# Reading a nanobody interface, one replacement at a time

The target is a DUF6894 domain-containing protein from Bradyrhizobium: MPRYFFHFEGQQPHTDTTGEVLASDAAAWREAVRLSRDVEHALRPGDSWTLGVYEGDEPVFVLAMVTRRFR

The starting binder is a nanobody (VHH) of 119 residues: QVQLQESGGGLVQAGGSLRLSCAASGFTDTRPAMGWYRQAPGKEREFVAWILRIGFALYADSVKGRFTISRDNAKNTVYLQMNSLKPEDTAVYYCARLVSEDGDSFLYWGQGTQVTVSS

Here is the predicted structure of the unmutated complex.
Amino acid sequence: MPRYFFHFEGQQPHTDTTGEVLASDAAAWREAVRLSRDVEHALRPGDSWTLGVYEGDEPVFVLAMVTRRFR
Amino acid sequence: QVQLQESGGGLVQAGGSLRLSCAASGFTDTRPAMGWYRQAPGKEREFVAWILRIGFALYADSVKGRFTISRDNAKNTVYLQMNSLKPEDTAVYYCARLVSEDGDSFLYWGQGTQVTVSS
């Protein structure tokens, strides 16, 4: 089964050195969505981040969130 | 059944350090997101630090560079190393664990541990 890596980029970047074995790209997408929701509980106005999902070194998905504070 | 148990709080002088621990037991999910919030008297509970199952950590701007969150998955424990403490860090610190069920998610809270930083 493929091994997927989940890298965050932005002001507080994170490189996933362990990865996770998942059955398919669809499973990797669901995990990426779950990880993005996990960040929501720490999200403050003005924060942004990008989550890249890779199989090995090959990019598969990118998810991004941008928020902007006007006050 | 399920429990978050904080420890490591106390009284410390400004510039000092403390390490908080939060041990989780009774939860059936593996490696959830966890973190720390704090509440000072008369203020709303505010975000401090958050760590995902993959080790991705996020911090409030007010603690960046001074606090470090980490986790030990084998012990089901999350730590908050607090350095260069200031009187403004005085608060009850709460451990929080993300709980997901049936498409919904919510934070499960510990009872809190008092941190008091004297000048």

The site centres on a helical stretch of the target, where the hydrophobic L35, V39 and A42 lie among E31, R34, R37, D38 and H41. Target strand residues F6 and F8 and loop residues Q12, H14, E20 and R44 complete it. Of the nanobody's three binding loops, CDR2 makes most of the starting contacts. Numbering is sequential along each chain and follows no antibody scheme.

All structures and outcomes here are computed predictions, not measurements. Each variant is built on the running best and compared with it, beginning with the starting design.

## Variant 1: W50Y

Binder W50, in CDR2, hydrogen-bonds to the backbone of target D38 and rests against H41 and A42. Does tyrosine here do anything to binding at all?

Prediction: Yes, it is expected to weaken it.

The variant cannot be placed on the target with confidence, so its contacts are unknown. Tyrosine's smaller ring and differently placed donor probably cannot reproduce tryptophan's combination of packing and hydrogen bonding.

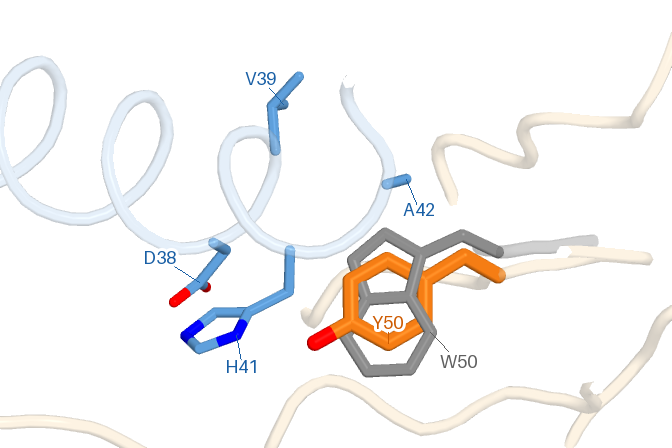
W50Y, with the old side chain in gray, the new one in orange, and target D38, V39, H41 and A42 in blue. In every panel, a dashed line is a polar contact in that particular model; the text goes by what most predictions agree on, which may be fewer bonds.

## Variant 2: P32A

Binder P32, in CDR1, has no consistent contact with the target. How should the alanine variant rank against the running best?

Prediction: Level with it, so the replacement is not kept.

A32 also lacks a steady partner. Binder D29 gains a salt bridge to target R34 while binder R53 loses its bridge to target E20, changes that may cancel.

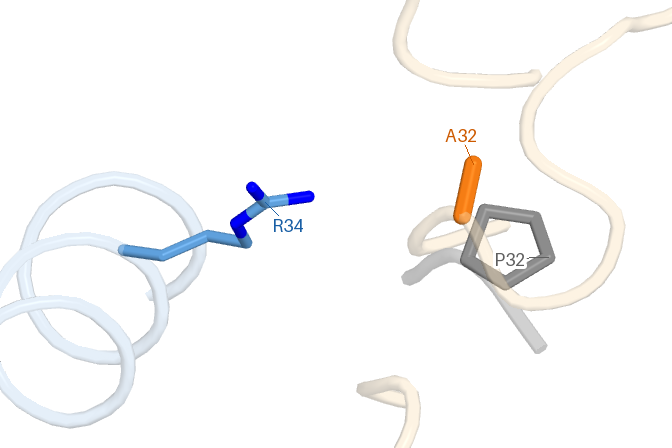
P32A, with target R34.

## Variant 3: T30V

Binder T30, also in CDR1, makes no lasting target contact. Is the valine variant better, worse or a tie?

Prediction: A tie.

V30 only grazes target R34. Exchanging a hydroxyl for a methyl group seems to matter little at this edge of the interface.

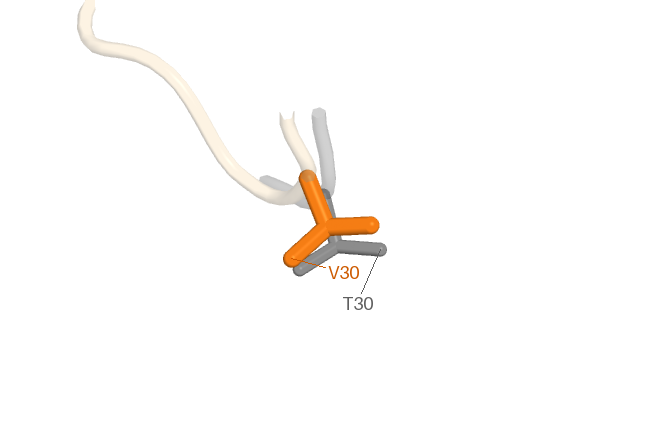
T30V, with no target residue close enough to draw.

## Variant 4: Y59T

Binder Y59, in CDR2, hydrogen-bonds through its backbone to target Q12. Would threonine make a stronger or a weaker candidate?

Prediction: Neither; it seems equivalent.

T59 keeps that bond and adds another to Q12. A backbone bond can survive a change of side chain, and the added bond may merely replace one with water.

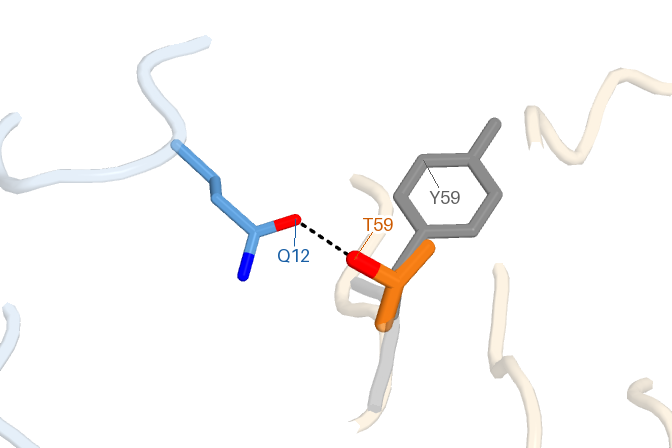
Y59T, with target Q12.

## Variant 5: I54L

Binder I54, in CDR2, lies against target F8 and L35, and its backbone hydrogen-bonds to H14. Does binding rise with leucine?

Prediction: No, modelled binding falls.

No reliable bound arrangement emerges. The two side chains are similar in size and hydrophobicity, so shape is the likely issue: isoleucine branches nearer the backbone, which may suit this patch.

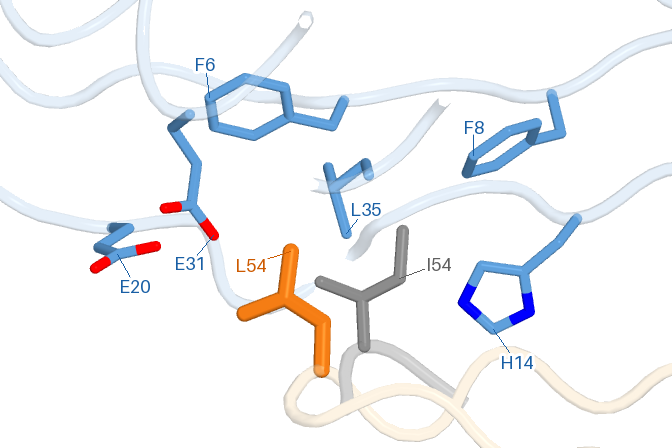
I54L, with target F6, F8, H14, E20, E31 and L35.

## Variant 6: R53Y

Binder R53, in CDR2, forms salt bridges with target E20 and E31. Does replacing it with tyrosine affect binding?

Prediction: Yes, it is expected to strengthen it, and R53Y joins the running best.

Y53 has no steady target contact of its own. The backbone of binder A33 gains a hydrogen bond to target D38, while binder Y37 and L58 lose their contacts. In this design binder R31 pairs with both glutamates, so the benefit may come from a rearrangement that lets CDR1 supply the positive charge.

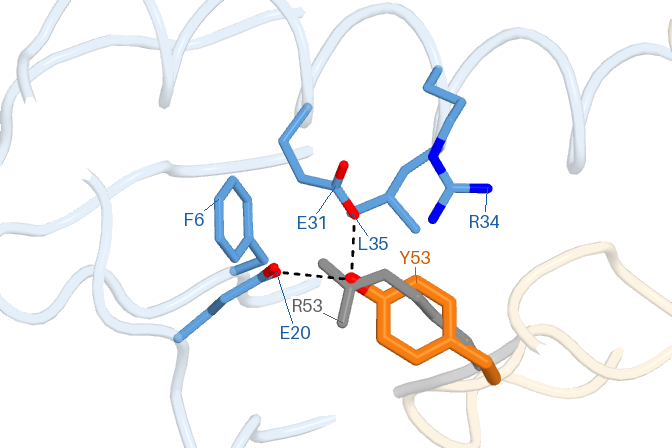
R53Y, with target F6, E20, E31, R34 and L35.

## Variant 7: R31K

Besides bridging to target E20 and E31, binder R31 in CDR1 lies against the like-charged target R34. Where should the lysine variant rank?

Prediction: Level with the running best.

K31 keeps the E20 bridge, loses the E31 bridge and adds a hydrogen bond from its backbone to R34. Other contacts shift around target D38 and H41, but keeping the positive charge appears sufficient.

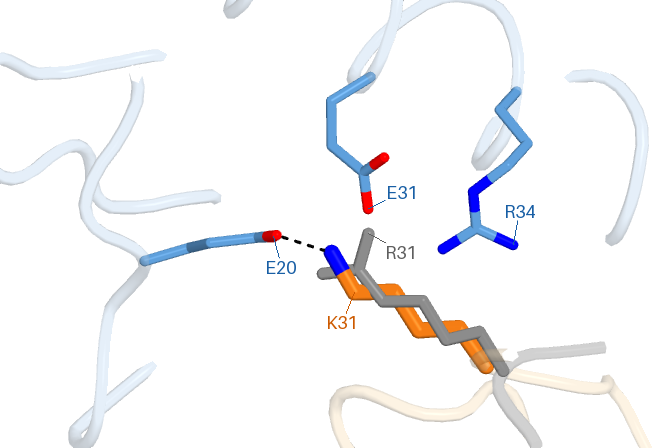
R31K, with target E20, E31 and R34.

## Variant 8: Y59Q

In the running best, the backbone of binder Y59 hydrogen-bonds to target R44. Is glutamine here better, worse or a tie?

Prediction: A tie.

Q59 holds no consistent contact. Together with the threonine variant, this suggests that the interface depends little on position 59.

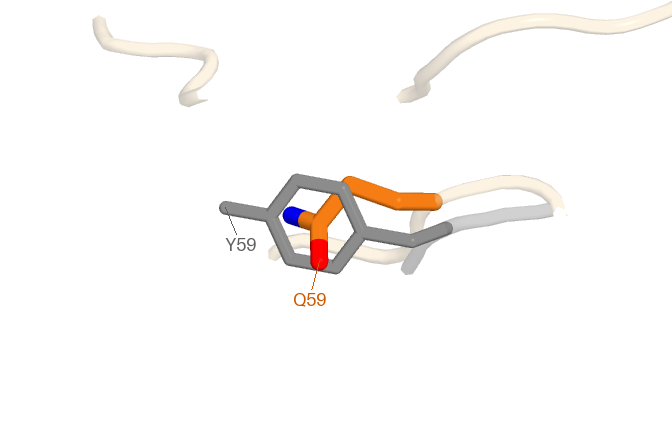
Y59Q, with no target residue near enough to show.

## Variant 9: R31M

Methionine replaces binder R31, the partner of target E20 and E31 and the neighbour of target R34. Would this be a stronger or a weaker candidate?

Prediction: Weaker, the computed result suggests.

M31 finds no stable partner, and binder A33 loses its hydrogen bond to target D38. Methionine is long and flexible like the tolerated lysine, so the missing charge is the likely cause.

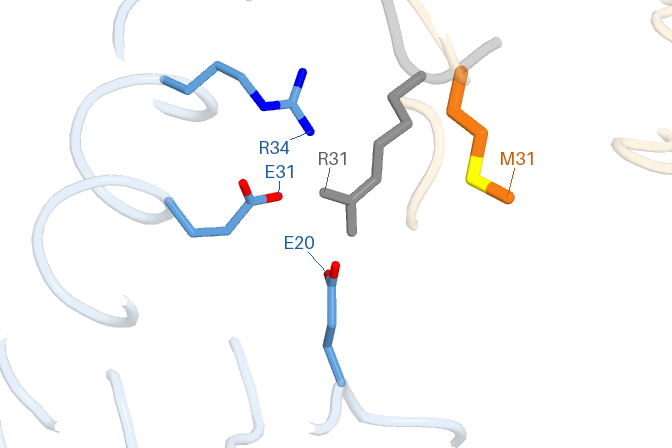
R31M, with target E20, E31 and R34.

## Variant 10: S100Y

Binder S100, in CDR3, does not consistently touch the target. Does binding rise with tyrosine?

Prediction: Yes, modelled binding rises, and the running best becomes R53Y+S100Y.

Y100 lies against target R37 and D38 and hydrogen-bonds to both the side chain and backbone of D38. At target H41, binder S105 gains a hydrogen bond as binder L107 loses its packing. Tyrosine probably spans a gap that serine cannot, bringing a ring and a hydroxyl to the helix.

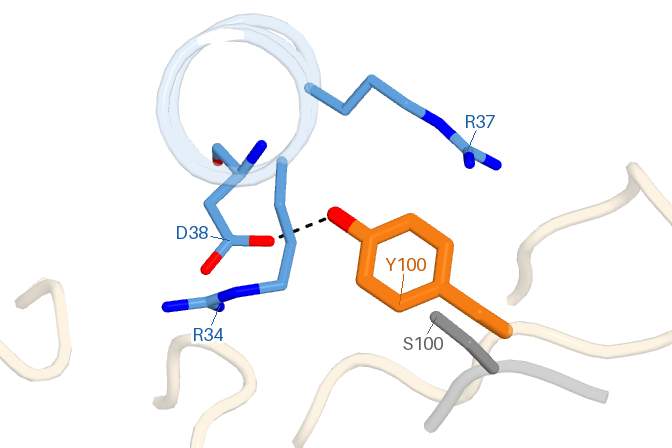
S100Y, with target R34, R37 and D38.

## Variant 11: L107I

Binder L107, in CDR3, now only brushes target H41. Does isoleucine change binding at all?

Prediction: Not really; it is expected to be neutral.

I107 touches H41 just as lightly. With so little contact, the position of the branch probably makes little difference.

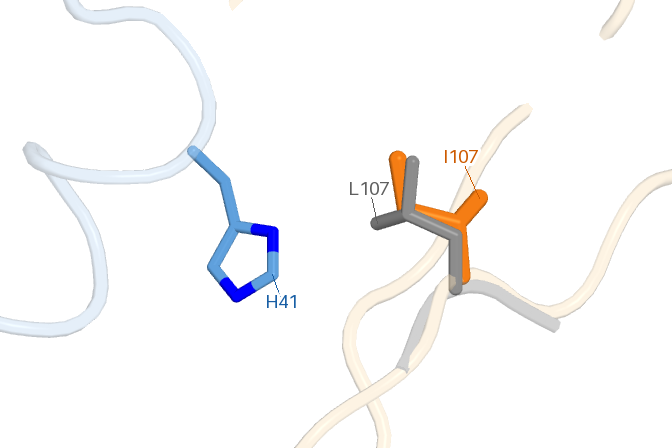
L107I, with target H41.

## Variant 12: S105L

Binder S105, in CDR3, hydrogen-bonds to target H41. How should the leucine variant rank?

Prediction: Below the running best.

L105 and binder L107 both press against H41, but the hydrogen bond is gone. Binder Y100 also loses its packing against target D38 and its bond to that residue's backbone. The added nonpolar contact apparently does not repay these losses.

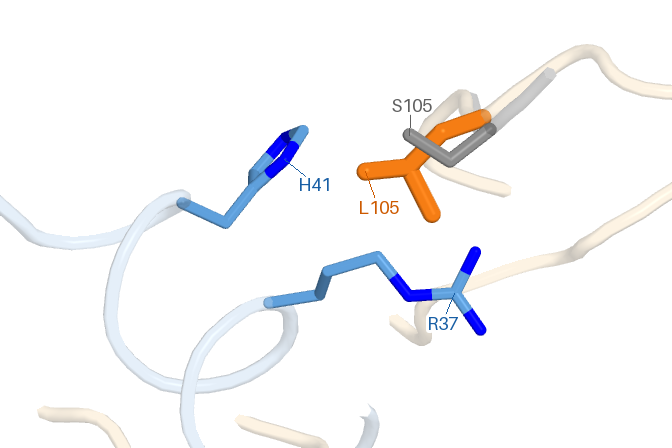
S105L, with target R37 and H41.

## Variant 13: P32A

In the R53Y+S100Y design, binder P32 lightly touches target R34 and D38. Is alanine in this setting better, worse or a tie?

Prediction: Better, and the running best becomes P32A+R53Y+S100Y.

A32 only skims target R34, but binder D29 gains a salt bridge to that arginine, binder Y100 settles against it, and the like charge of binder R31 is no longer close. Target D38 loses its bond to binder A33 and its packing with Y100.

Removing the rigid proline may let CDR1 adjust around R34. The same replacement ties in the starting design, so its value seems to depend on the surrounding residues.

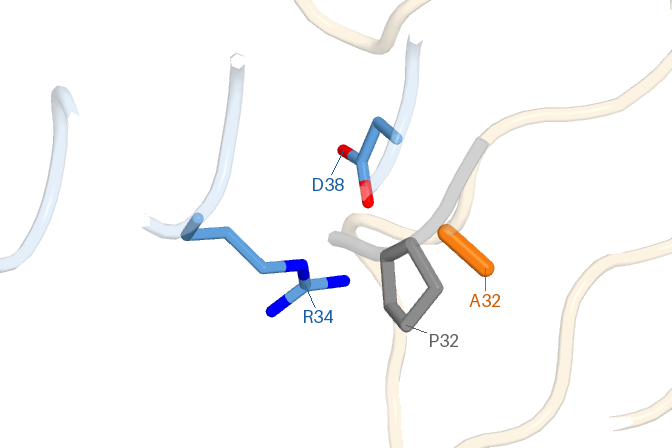
P32A, with target R34 and D38.

## Variant 14: L98S

Binder L98, in CDR3, sits against target D38 and H41. Would serine make a stronger or a weaker candidate?

Prediction: Weaker, as modelled.

S98 hydrogen-bonds to D38, and binder Y37 regains its bond to the backbone of H41. However, the leucine's packing is lost, as is that of binder Y100 against target R34. Filling this space seems to matter more than adding polar bonds.

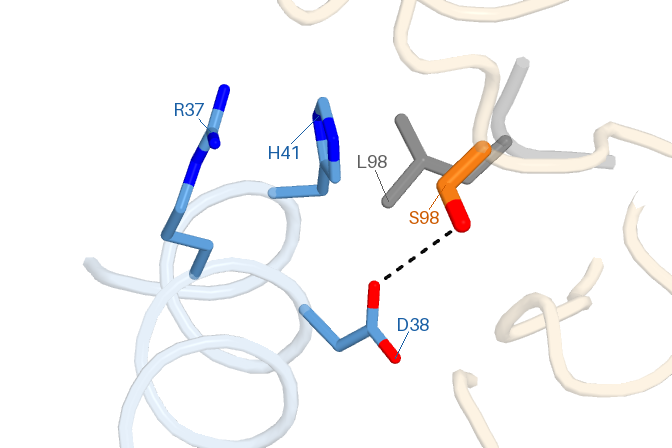
L98S, with target R37, D38 and H41.

## Variant 15: L98F

Phenylalanine takes the place of binder L98 beside target D38 and H41. Does binding rise?

Prediction: No, computed binding falls sharply.

F98 meets target R37 instead, and binder Y100 loses its hydrogen bonds to D38 and its packing against R34. The bulky ring probably displaces Y100. With serine also unfavorable, the position appears to suit a medium-sized hydrophobic side chain.

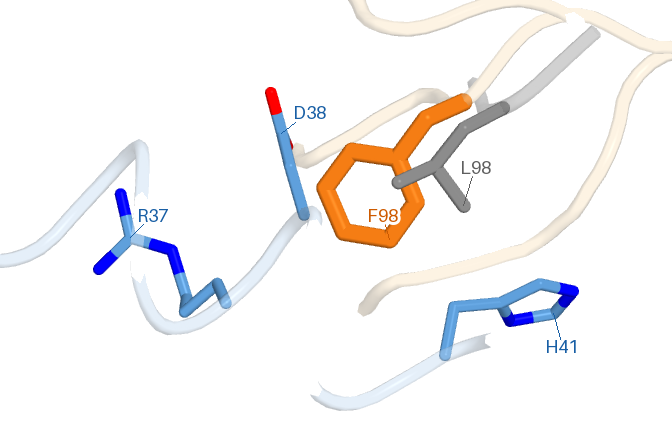
L98F, with target R37, D38 and H41.

## Variant 16: R31K

Binder R31 now bridges to target E20 and E31, and its backbone hydrogen-bonds to target R34. Does lysine do anything to binding in this setting?

Prediction: Not really; the computed effect is neutral, and arginine stays.

K31 retains the E20 bridge and the backbone bond. As before, the E31 bridge seems dispensable while a positive charge still reaches E20.

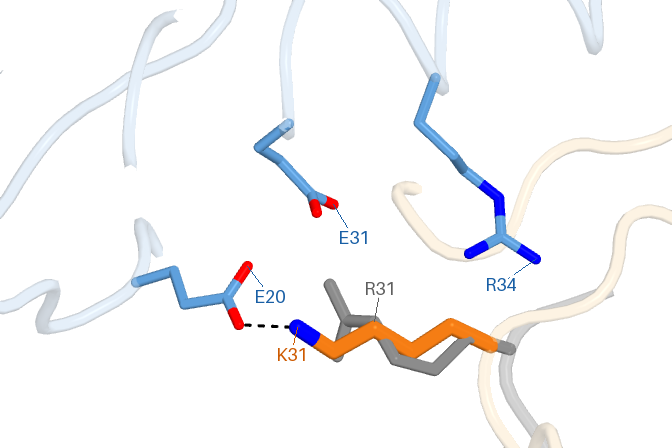
R31K, with target E20, E31 and R34.

## Variant 17: S105T

Threonine adds a methyl group to binder S105, the hydrogen-bond partner of target H41. Where should this variant rank?

Prediction: Below the running best.

Despite its hydroxyl, T105 rests against H41 without the hydrogen bond. Binder Y100 loses its packing against target R34 and its bond to the D38 backbone. As with leucine, extra bulk seems to disturb both the H41 bond and the seating of Y100.

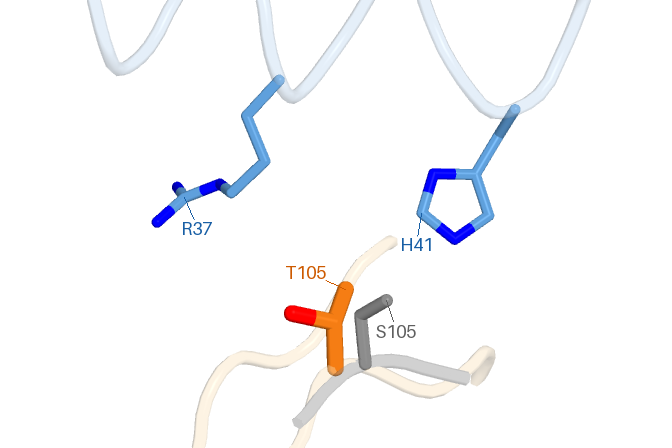
S105T, with target R37 and H41.

## What this target wants from a binder

The best design overall is P32A+R53Y+S100Y: QVQLQESGGGLVQAGGSLRLSCAASGFTDTRAAMGWYRQAPGKEREFVAWILYIGFALYADSVKGRFTISRDNAKNTVYLQMNSLKPEDTAVYYCARLVYEDGDSFLYWGQGTQVTVSS

It ranks far above the start in predicted binding, and its modelled interface is moderately confident.

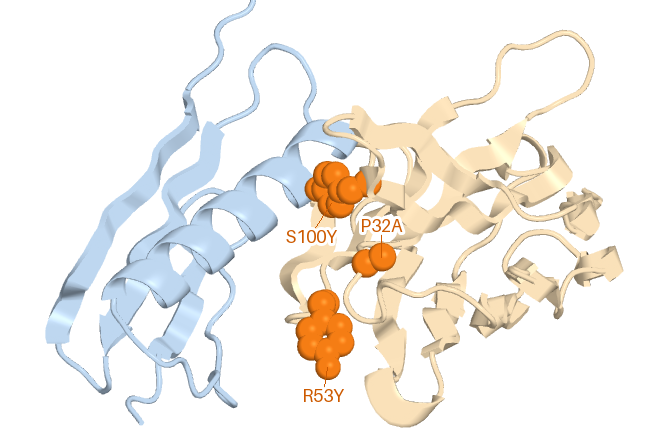
The whole final complex, with the target in pale blue, the binder in pale orange and the side chains of P32A+R53Y+S100Y as orange spheres.

The predictions favor a hydrophobic CDR2, with binder W50 against target H41 and A42, and binder L52, I54 and F56 covering target F8, L35 and V39. Even the conservative W50Y and I54L are disfavored; positions 52 and 56 are untested.

In CDR3, they favor leucine at 98, tyrosine at 100 reaching target D38, and a small serine at 105 bonding to target H41. They argue against serine or phenylalanine at 98 and added bulk at 105, all of which cost Y100 contacts.

Around the target's charged E20, E31 and R34, they favor arginine or lysine at binder position 31 over neutral methionine, and tyrosine over arginine at 53. With both new tyrosines present, they also favor alanine at 32, accompanied by a salt bridge from binder D29 to target R34. The benefits at 32 and 53 appear indirect, while binder positions 30, 59 and 107 tolerate the replacements tried without predicted gain.